Nanobody design against a plasmid pRiA4b ORF-3 family protein

Target, a bacterial plasmid pRiA4b ORF-3 family protein: MNNYLYQLKITLLKSKPPIWRRFTVPSTFTLDNLHDVVQIVMGWTDSHLHEFIIDAEHYTNDPEGYGDGLPSNKYRLNRLIFQEGQTFSYIYDFGDYWVHKIVVEKILPVDSTTEEGKEVTCITGKRASPPEDVGGIYGYMEFCEAIKDSEHKEHDSYVEWVGEDFDPNEFDIDYINIELDEYMSKSPNKR

Starting nanobody, numbered sequentially along the chain: QVQLVESGGGSVQAGGSLRLSCAASGVTGEILVMGWFRQAPGKQREFVAAIYLIIDITYYADSVKGRFTITRDNAKNTMYLQMDSLKPEDTAVYYCNAKIRPGRRPAEDYWGQGTQVTVSS

A model of the two together, with the target as the first chain:
């Protein structure tokens, strides 16, 4: 079986304007490895459980939710992804319930890596991810309304809670790729 | 207050059919998932079927796949479980479950009181 690179686009559902990332991963990654990459590209802290839903099967790091979920650390992408255009779902945090759609945009030969030979790279994206614990997508919508209007009754409390520098439109691709490089330096394949 | 009310349970011979209903009332947030669990005497509660509402996907336990069908009526906040080709091992109390996100608060699970399904040989 040939090794490939998958170019994936992840979009946070119901985000307006859309919050999304485009990145690559090797076909030999487990779903748990993909989860780690998603956490980095979204700028989240991996403080909660996750699940992937692929062809009506569930893959999770804790099957306490619905069903007899399969272990995400035991299934590699090349067993589950077969074609460009295939879509699947990723849910992070069963309380705030961040639902994402992932689209397989390209299946590329391994030699399609960047000039630096990197297999895991964020190519582009838009907007900041919602802060952890903000209350899901609707909590984030209220949060954004409050921080942009200095006359909003919750403005000061939200600014203090998140910090003065939160910008809903920020996307720091260089920082993300530094974090992905650090993740790969600890390589799941070397461990 | 959120209330989930099951109906449609009863007794049936093996090979028969039943249809369960679960009506949700008092919902002041977004219903994320609705589903069915069951518990036989002396056993742990087990998953049966669910609808993930945001992504419109149904999911079934292997033991019921092909025999049970979950559907819902969005206008009525009502979920149904059509159970066909029933077997004695399907005998259990069936519980409706919903995961509901009340605005900014974390999502919580709500449970109905259960309805008995008995399948005789």
């Amino acid at each position: 079986m040939n090794n490939y690179l998958y170019q994936l686009k992840i979009t946070l559902l119901k985000s307006k304007p859309p919050i999304w990332r485009r990145f690559t991963v090797p076909s030999t990654f487990t779903l748990d490895n993909l989860h780690d990459v998603v956490q980095i590209v979204m700028g989240w802290t991996d403080s909660h459980l996750h699940e992937f839903i692929i062809d009506a099967e569930h893959y999770t790091n804790d099957p306490e939710g619905y069903g007899d979920g399969l272990p995400s650390n035991k299934y590699r992408l090349n067993r589950l992804i077969f074609q460009e255009g295939q879509t699947f779902s990723y849910i992070y945090d069963f309380g705030d319930y961040w639902v994402h759609k992932i689209v397989v945009e390209k299946i590329l030969p391994v030699d399609s890596t960047t000039e630096e030979g990197k297999e895991v790279t964020c190519i582009t994206g838009k907007r900041a991810s919602p802060p952890e614990d903000v209350g899901g997508i609707y909590g984030y919508m209220e949060f954004c309304e409050a921080i942009k209007d200095s006359e909003h009754k919750e403005h000061d409390s939200y600014v203090e809670w998140v910090g003065e520098d939160f910008d809903p439109n920020e996307f720091d691709i260089d920082y993300i790729n530094i974090e992905l490089d650090e993740y790969m330096s600890k390589s799941p394949n070397k461990r | 207050q959120v209330q989930l009310v099951e109906s449609g349970g009863g007794s049936v011979q093996a090979g028969g059919s039943l249809r369960l209903s679960c009506a949700a009332s008092g919902v002041t947030g977004e219903i994320l998932v609705m589903g069915w669990f069951r518990q036989a005497p002396g056993k742990q509660r087990e998953f049966v079927a669910a609808i993930y509402l945001i992504i419109d996907i149904t999911y079934y336990a292997d033991s019921v796949k092909g025999r049970f069908t979950i559907t819902r009526d969005n206008a009525k906040n009502t979920m149904y479980l059509q159970m066909d080709s029933l077997k004695p091992e399907d005998t259990a109390v069936y519980y409706c479950n919903a995961k509901i996100r009340p605005g900014r608060r974390p999502a919580e699970d709500y449970w109905g009181q259960g309805t008995q399904v008995t399948v005789s040989s």

All structures and effects on binding described here are computed, not measured.

Round 1. R101→K, in CDR3, ranks better than the starting design. The arginine hydrogen-bonds to the backbone of target D96. The lysine instead packs against D96, forms a salt bridge with it, and hydrogen-bonds to the backbones of target G95 and G135. Its compact charged tip probably fits among these loops better than arginine's broad one. Binder D62 also comes near the like-charged target D68, but the design still gains overall and becomes the baseline for further mutations.

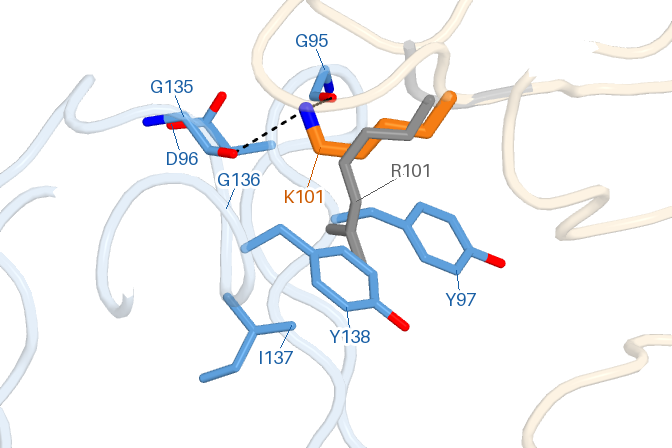
R101→K beside target G95, D96 and G135, with the old side chain in gray, the new one in orange and target residues in blue. In every panel, a dashed line is a polar contact in that particular model; the text goes by what most predictions agree on, which may be fewer bonds.

Round 2. V33→T/I55→Y is predicted to impair binding severely. In the baseline, V33 in CDR1 packs against target Y66, and I55 in CDR2 against S89 on a target strand. The variant cannot be placed on the target with confidence, so its contacts are unknown. Threonine adds polarity next to an aromatic ring and tyrosine needs much more room than isoleucine, so either could be responsible.

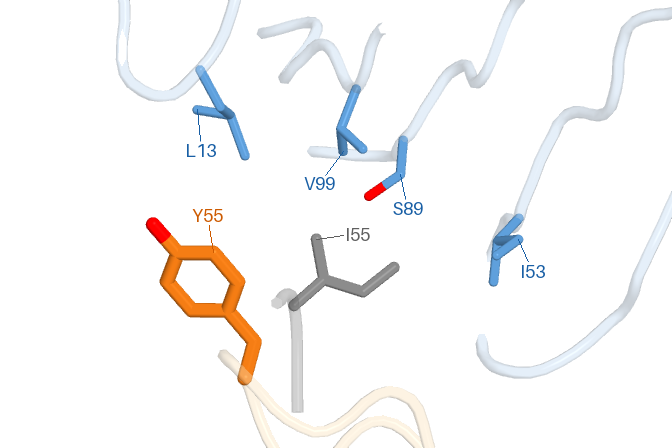
I55→Y overlaid on the baseline's pose, near target I53, S89 and V99.

Round 3. With Y59→L/K99→A, the design ranks far worse. In CDR2, Y59 lies against target H58 and hydrogen-bonds to the backbone of target D68; leucine gives up that bond but packs on target A56 and H58. In CDR3, alanine is too short to replace the packing of K99 on target Y97. Binder N97 and D109 also lose their hydrogen bonds to target Y66. CDR3 may be less well anchored, though this round cannot separate the two mutations.

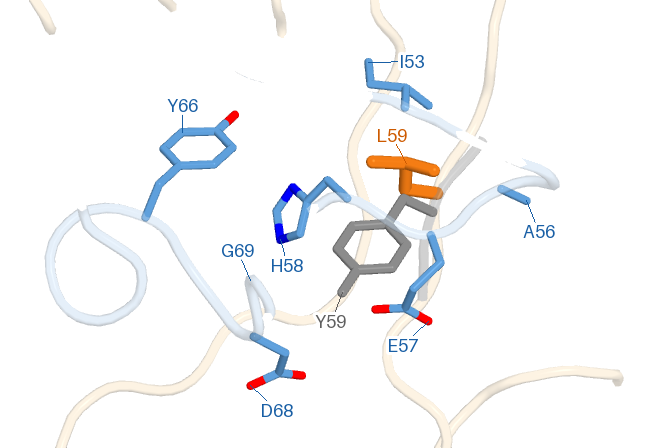
Y59→L near target A56, H58 and D68.

Round 4. Y52→V/I57→V/D109→E ranks well below the baseline. Binder Y52 in CDR2 covers target I53 and I91, two hydrophobic strand residues, whereas valine only grazes target Y97. Valine at 57 keeps just a trace of isoleucine's contact with target I53, and E109 in CDR3 fails to keep the aspartate's hydrogen bond to target Y66. Binder I54 and K99 also come away from target Y97, and R104 from target G139. Thinner hydrophobic packing is a plausible cause, but no single mutation can be blamed.

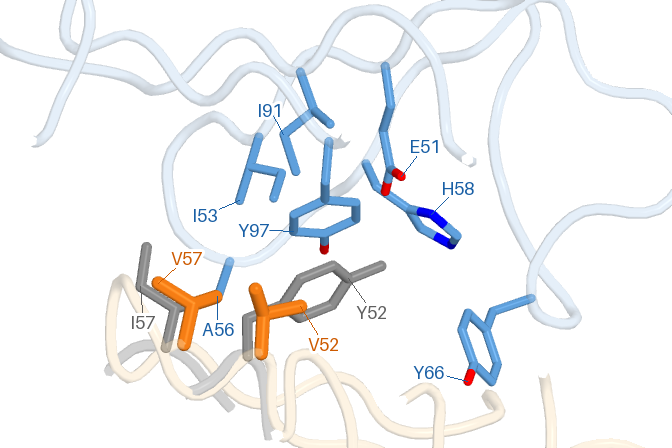
Y52→V and I57→V near target I53, A56, I91 and Y97.

Round 5. The pair L32→I/I54→V ranks worse. Isoleucine at 32, in CDR1, still packs on target Y97 as leucine does. The visible change is in CDR2, where I54 rests on target Y97 and V99 but the shorter valine merely brushes target L13, K14 and V99. The hydrogen bond from binder D109 to target Y66 also goes. Even conservative swaps seem able to loosen this patch, although both may contribute.

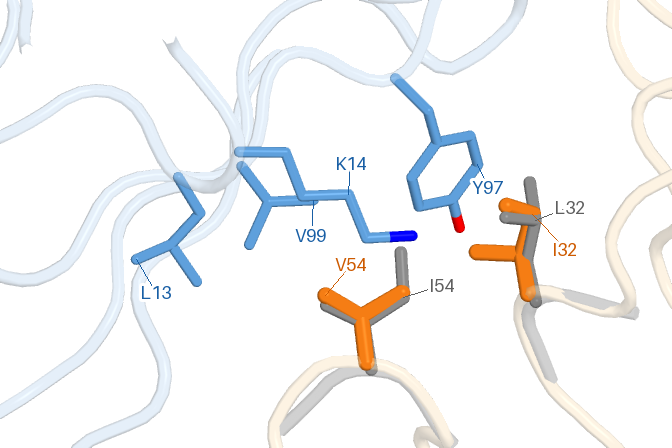
I54→V and L32→I with target L13, K14, Y97 and V99.

Round 6. Predicted binding weakens with E30→Q. This CDR1 glutamate forms a salt bridge with K14 in a target loop, while glutamine makes no lasting contact. The two side chains are nearly the same size, so the loss most likely comes from removing the negative charge.

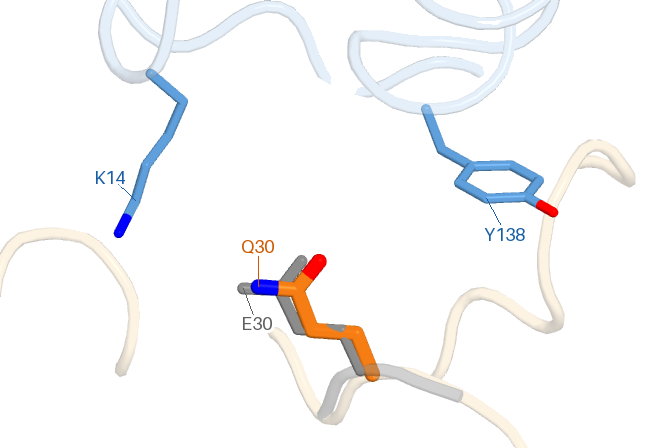
E30→Q near target K14 and Y138.

Round 7. I55→S ranks far worse on its own. The isoleucine packs against target S89, close to target I53 and V99, and with serine the model finds no reliable arrangement of the complex. A small polar group probably cannot cover this partly hydrophobic strand surface. Together with round 2, this suggests that position 55 favors a medium-sized aliphatic side chain.

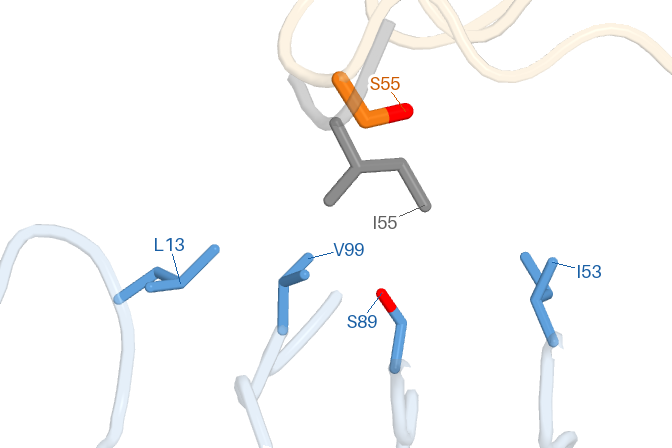
I55→S overlaid on the baseline's pose, near target L13, I53, S89 and V99.

Round 8. A large drop in predicted binding follows Y52→R/I57→M/A107→M. In the baseline, Y52 and I57 both pack on target I53, with Y52 also reaching target I91. A107 in CDR3 sits against target G95, and their backbones share a hydrogen bond. The variant's placement is too uncertain to read contacts from. Arginine would bring charge onto a hydrophobic patch, and methionine at 107 might crowd the close backbone pairing, but neither idea is tested alone.

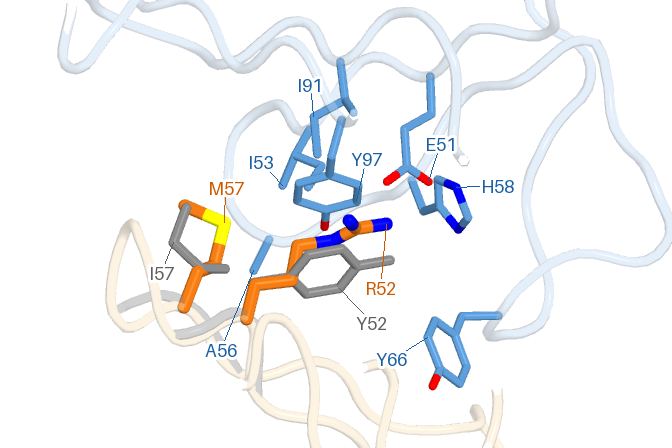
Y52→R and I57→M overlaid on the baseline's pose, near target E51, I53, H58 and I91.

Round 9. E30→D/L32→V/K101→R ranks much worse. No dependable binding geometry emerges, so only the old contacts offer clues. Aspartate keeps the charge at 30 but has less reach toward target K14, valine offers target Y97 less surface than leucine, and arginine undoes the gain of round 1 at target D96. Several modest losses may be adding up.

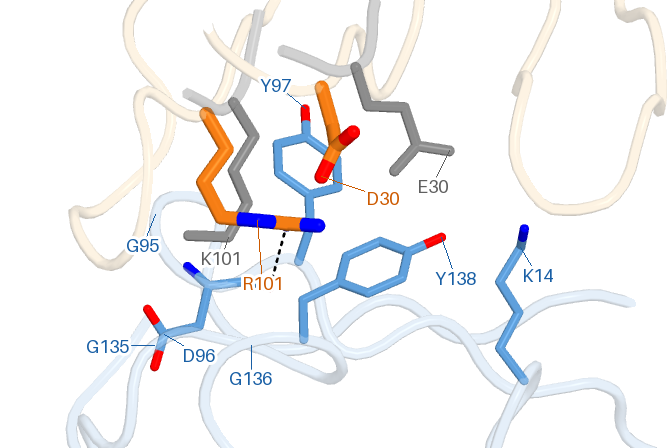
K101→R and E30→D with target K14, G95, D96 and G135.

Round 10. I57→S/Y59→L is predicted to improve binding. Serine retains only a faint contact with target I53, where isoleucine packed. Leucine trades the tyrosine's hydrogen bond to the backbone of target D68 for packing along target A56, E57 and H58. Binder R104 stops packing on target G139 and E142. The smaller pair may let CDR2 settle more comfortably, although the contacts do not clearly explain the gain. Since Y59→L also appears in round 3, the loss there probably owes more to K99→A. Both mutations enter the baseline.

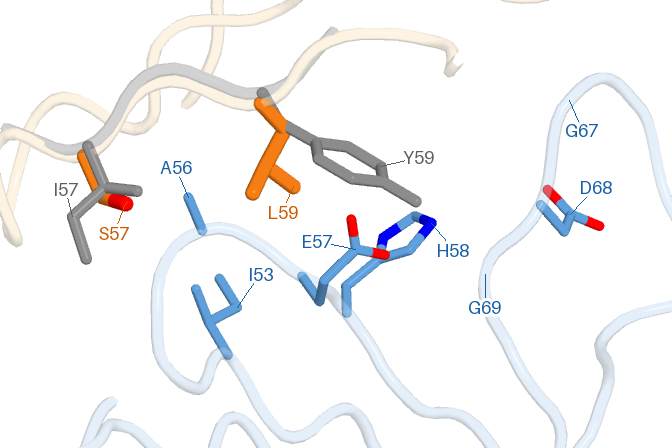
Y59→L and I57→S near target I53, A56, E57, H58 and D68.

Round 11. The single mutation L32→Y ranks far worse. Tyrosine still packs on target Y97, as leucine does, but binder I54 loses its contacts with both target Y97 and V99. The larger ring appears to keep its own contact at the expense of its neighbor's.

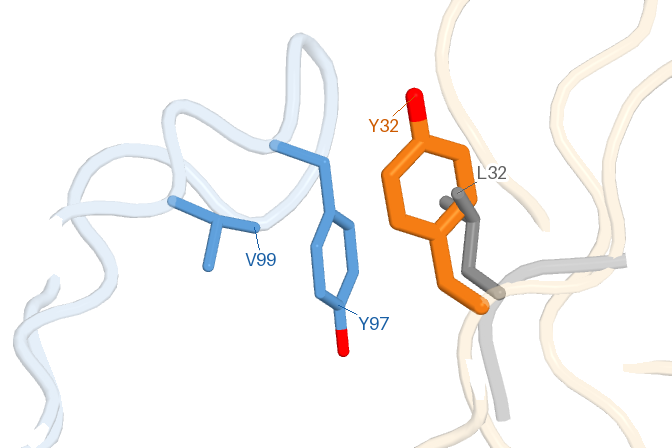
L32→Y beside target Y97 and V99.

Round 12. P102→D leaves the ranking essentially unchanged. Neither proline nor aspartate at this CDR3 position makes a persistent contact with the target, which may be why such different chemistry is tolerated. Binder I54 loses a contact with target K14 at no evident cost. The baseline keeps proline.

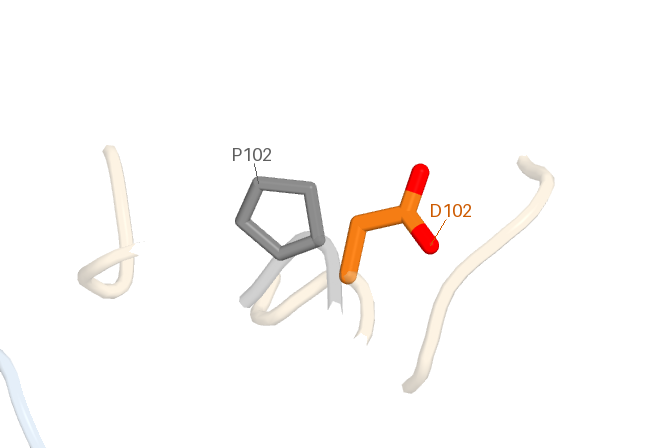
P102→D, with no target residue close enough to be drawn.

Round 13. S57→G/K99→R is predicted to impair binding. Glycine removes the serine's light touch on target I53 and may make CDR2 more flexible. Arginine preserves the charge at 99 but packs on target Y66 instead of target Y97. As in round 3, a lower rank accompanies loss of the contact between binder K99 and target Y97, though in both rounds a second mutation clouds the cause.

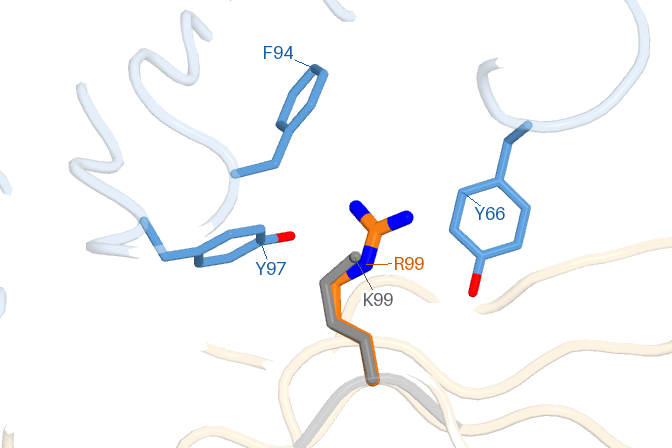
K99→R with target Y66, F94 and Y97.

Round 14. The design carrying L59→I/P102→D/R105→H ranks better. Leucine at 59 lies along target A56, E57 and H58, while isoleucine keeps H58 and reaches the hydrophobic target I53. D102 again has no stable contact, and H105 in CDR3 just grazes target G95, where arginine had no steady partner. Binder framework residue F47 loses its contact with target G67. P102→D was neutral alone, so the gain more likely comes from position 59, position 105 or the combination. All three are carried forward.

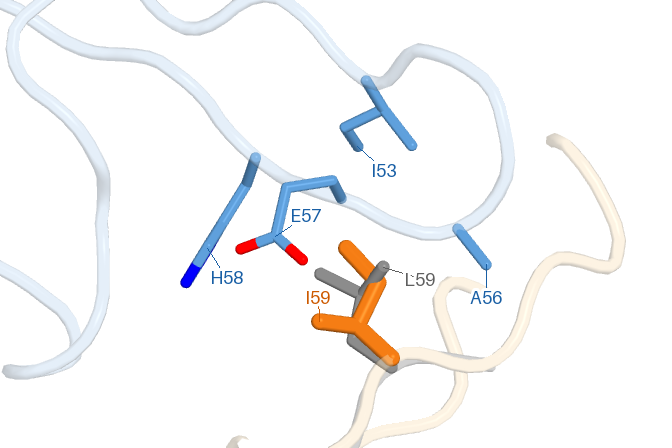
L59→I near target I53, A56, E57 and H58.

Round 15. L32→P ranks below the baseline. Proline keeps leucine's contact with target Y97, and binder A107 gains one with the same ring. However, binder I54 comes off target Y97 and binder I59 off target I53. Proline's short, rigid ring may reshape CDR1 enough to disturb the packing of CDR2.

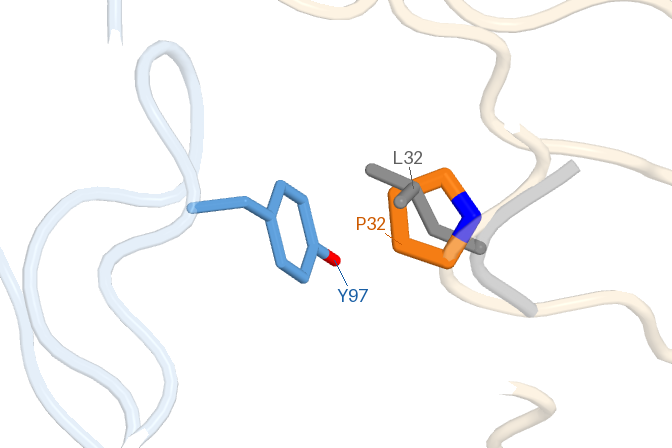
L32→P beside target Y97.

Round 16. L32→F/I59→V/P106→E is predicted to impair binding strongly. Phenylalanine extends leucine's contact from target Y97 to V99, while binder I54 loses both, echoing round 11. Valine at 59 packs on target A56, E57 and H58 but gives up target I53. Glutamate at 106, in CDR3, stays against target G95 like the proline, though it adds negative charge to an acidic neighborhood. Crowding at position 32 is a likely contributor, and the other two mutations may add to the loss.

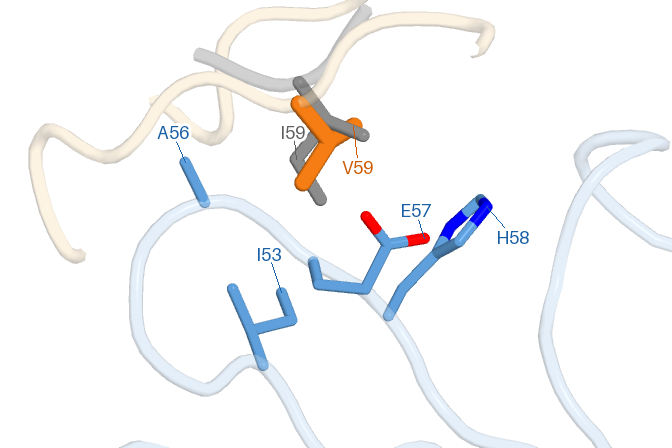
I59→V near target I53, A56, E57 and H58.

The best design is the one from round 14, which differs from the start by I57→S/Y59→I/R101→K/P102→D/R105→H. It ranks far better than the starting nanobody, and its interface is predicted with confidence.

Final sequence: QVQLVESGGGSVQAGGSLRLSCAASGVTGEILVMGWFRQAPGKQREFVAAIYLIIDSTIYADSVKGRFTITRDNAKNTMYLQMDSLKPEDTAVYYCNAKIKDGRHPAEDYWGQGTQVTVSS

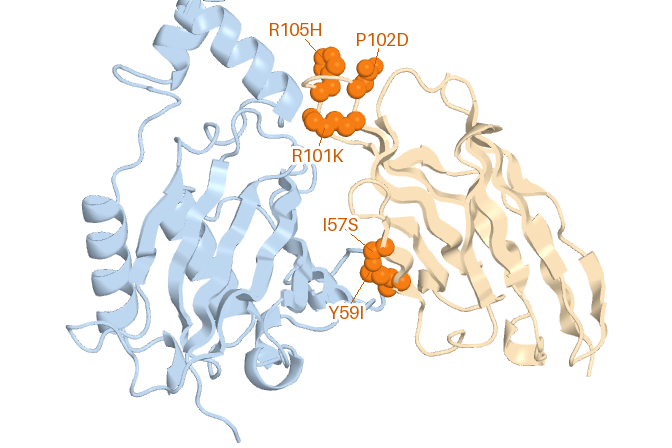
The final complex, with the target in pale blue, the binder in pale orange and the side chains that differ from the start as orange spheres.

The predictions favor a binder that covers this target's exposed hydrophobic residues with closely fitted side chains. Target Y97 and V99 suit leucine at binder position 32 and isoleucine at 54, with the chain of binder K99 also lying on Y97. Across the target strands bearing I53, S89 and I91, the preferred set is binder Y52, I55 and I59, with a small serine sufficient at 57. Target Y66 is held by binder V33, F37 and F47 and a hydrogen bond from N97, though none of these is tested alone.

Among polar contacts, the predictions favor glutamate at binder position 30 for target K14, and lysine over arginine at 101 for the target loops around D96 and G135. The best design also keeps the backbone pairing of binder A107 with target G95, and the salt bridges from binder R104 to target E142 and E154 and from binder K65 to target E57. Position 102 tolerates either proline or aspartate. The clearest things to avoid are an aromatic ring or proline at 32, serine at 55 and loss of the charge at 30. Replacing Y52, I54 or K99 also looks risky, although that evidence comes only from combined mutations.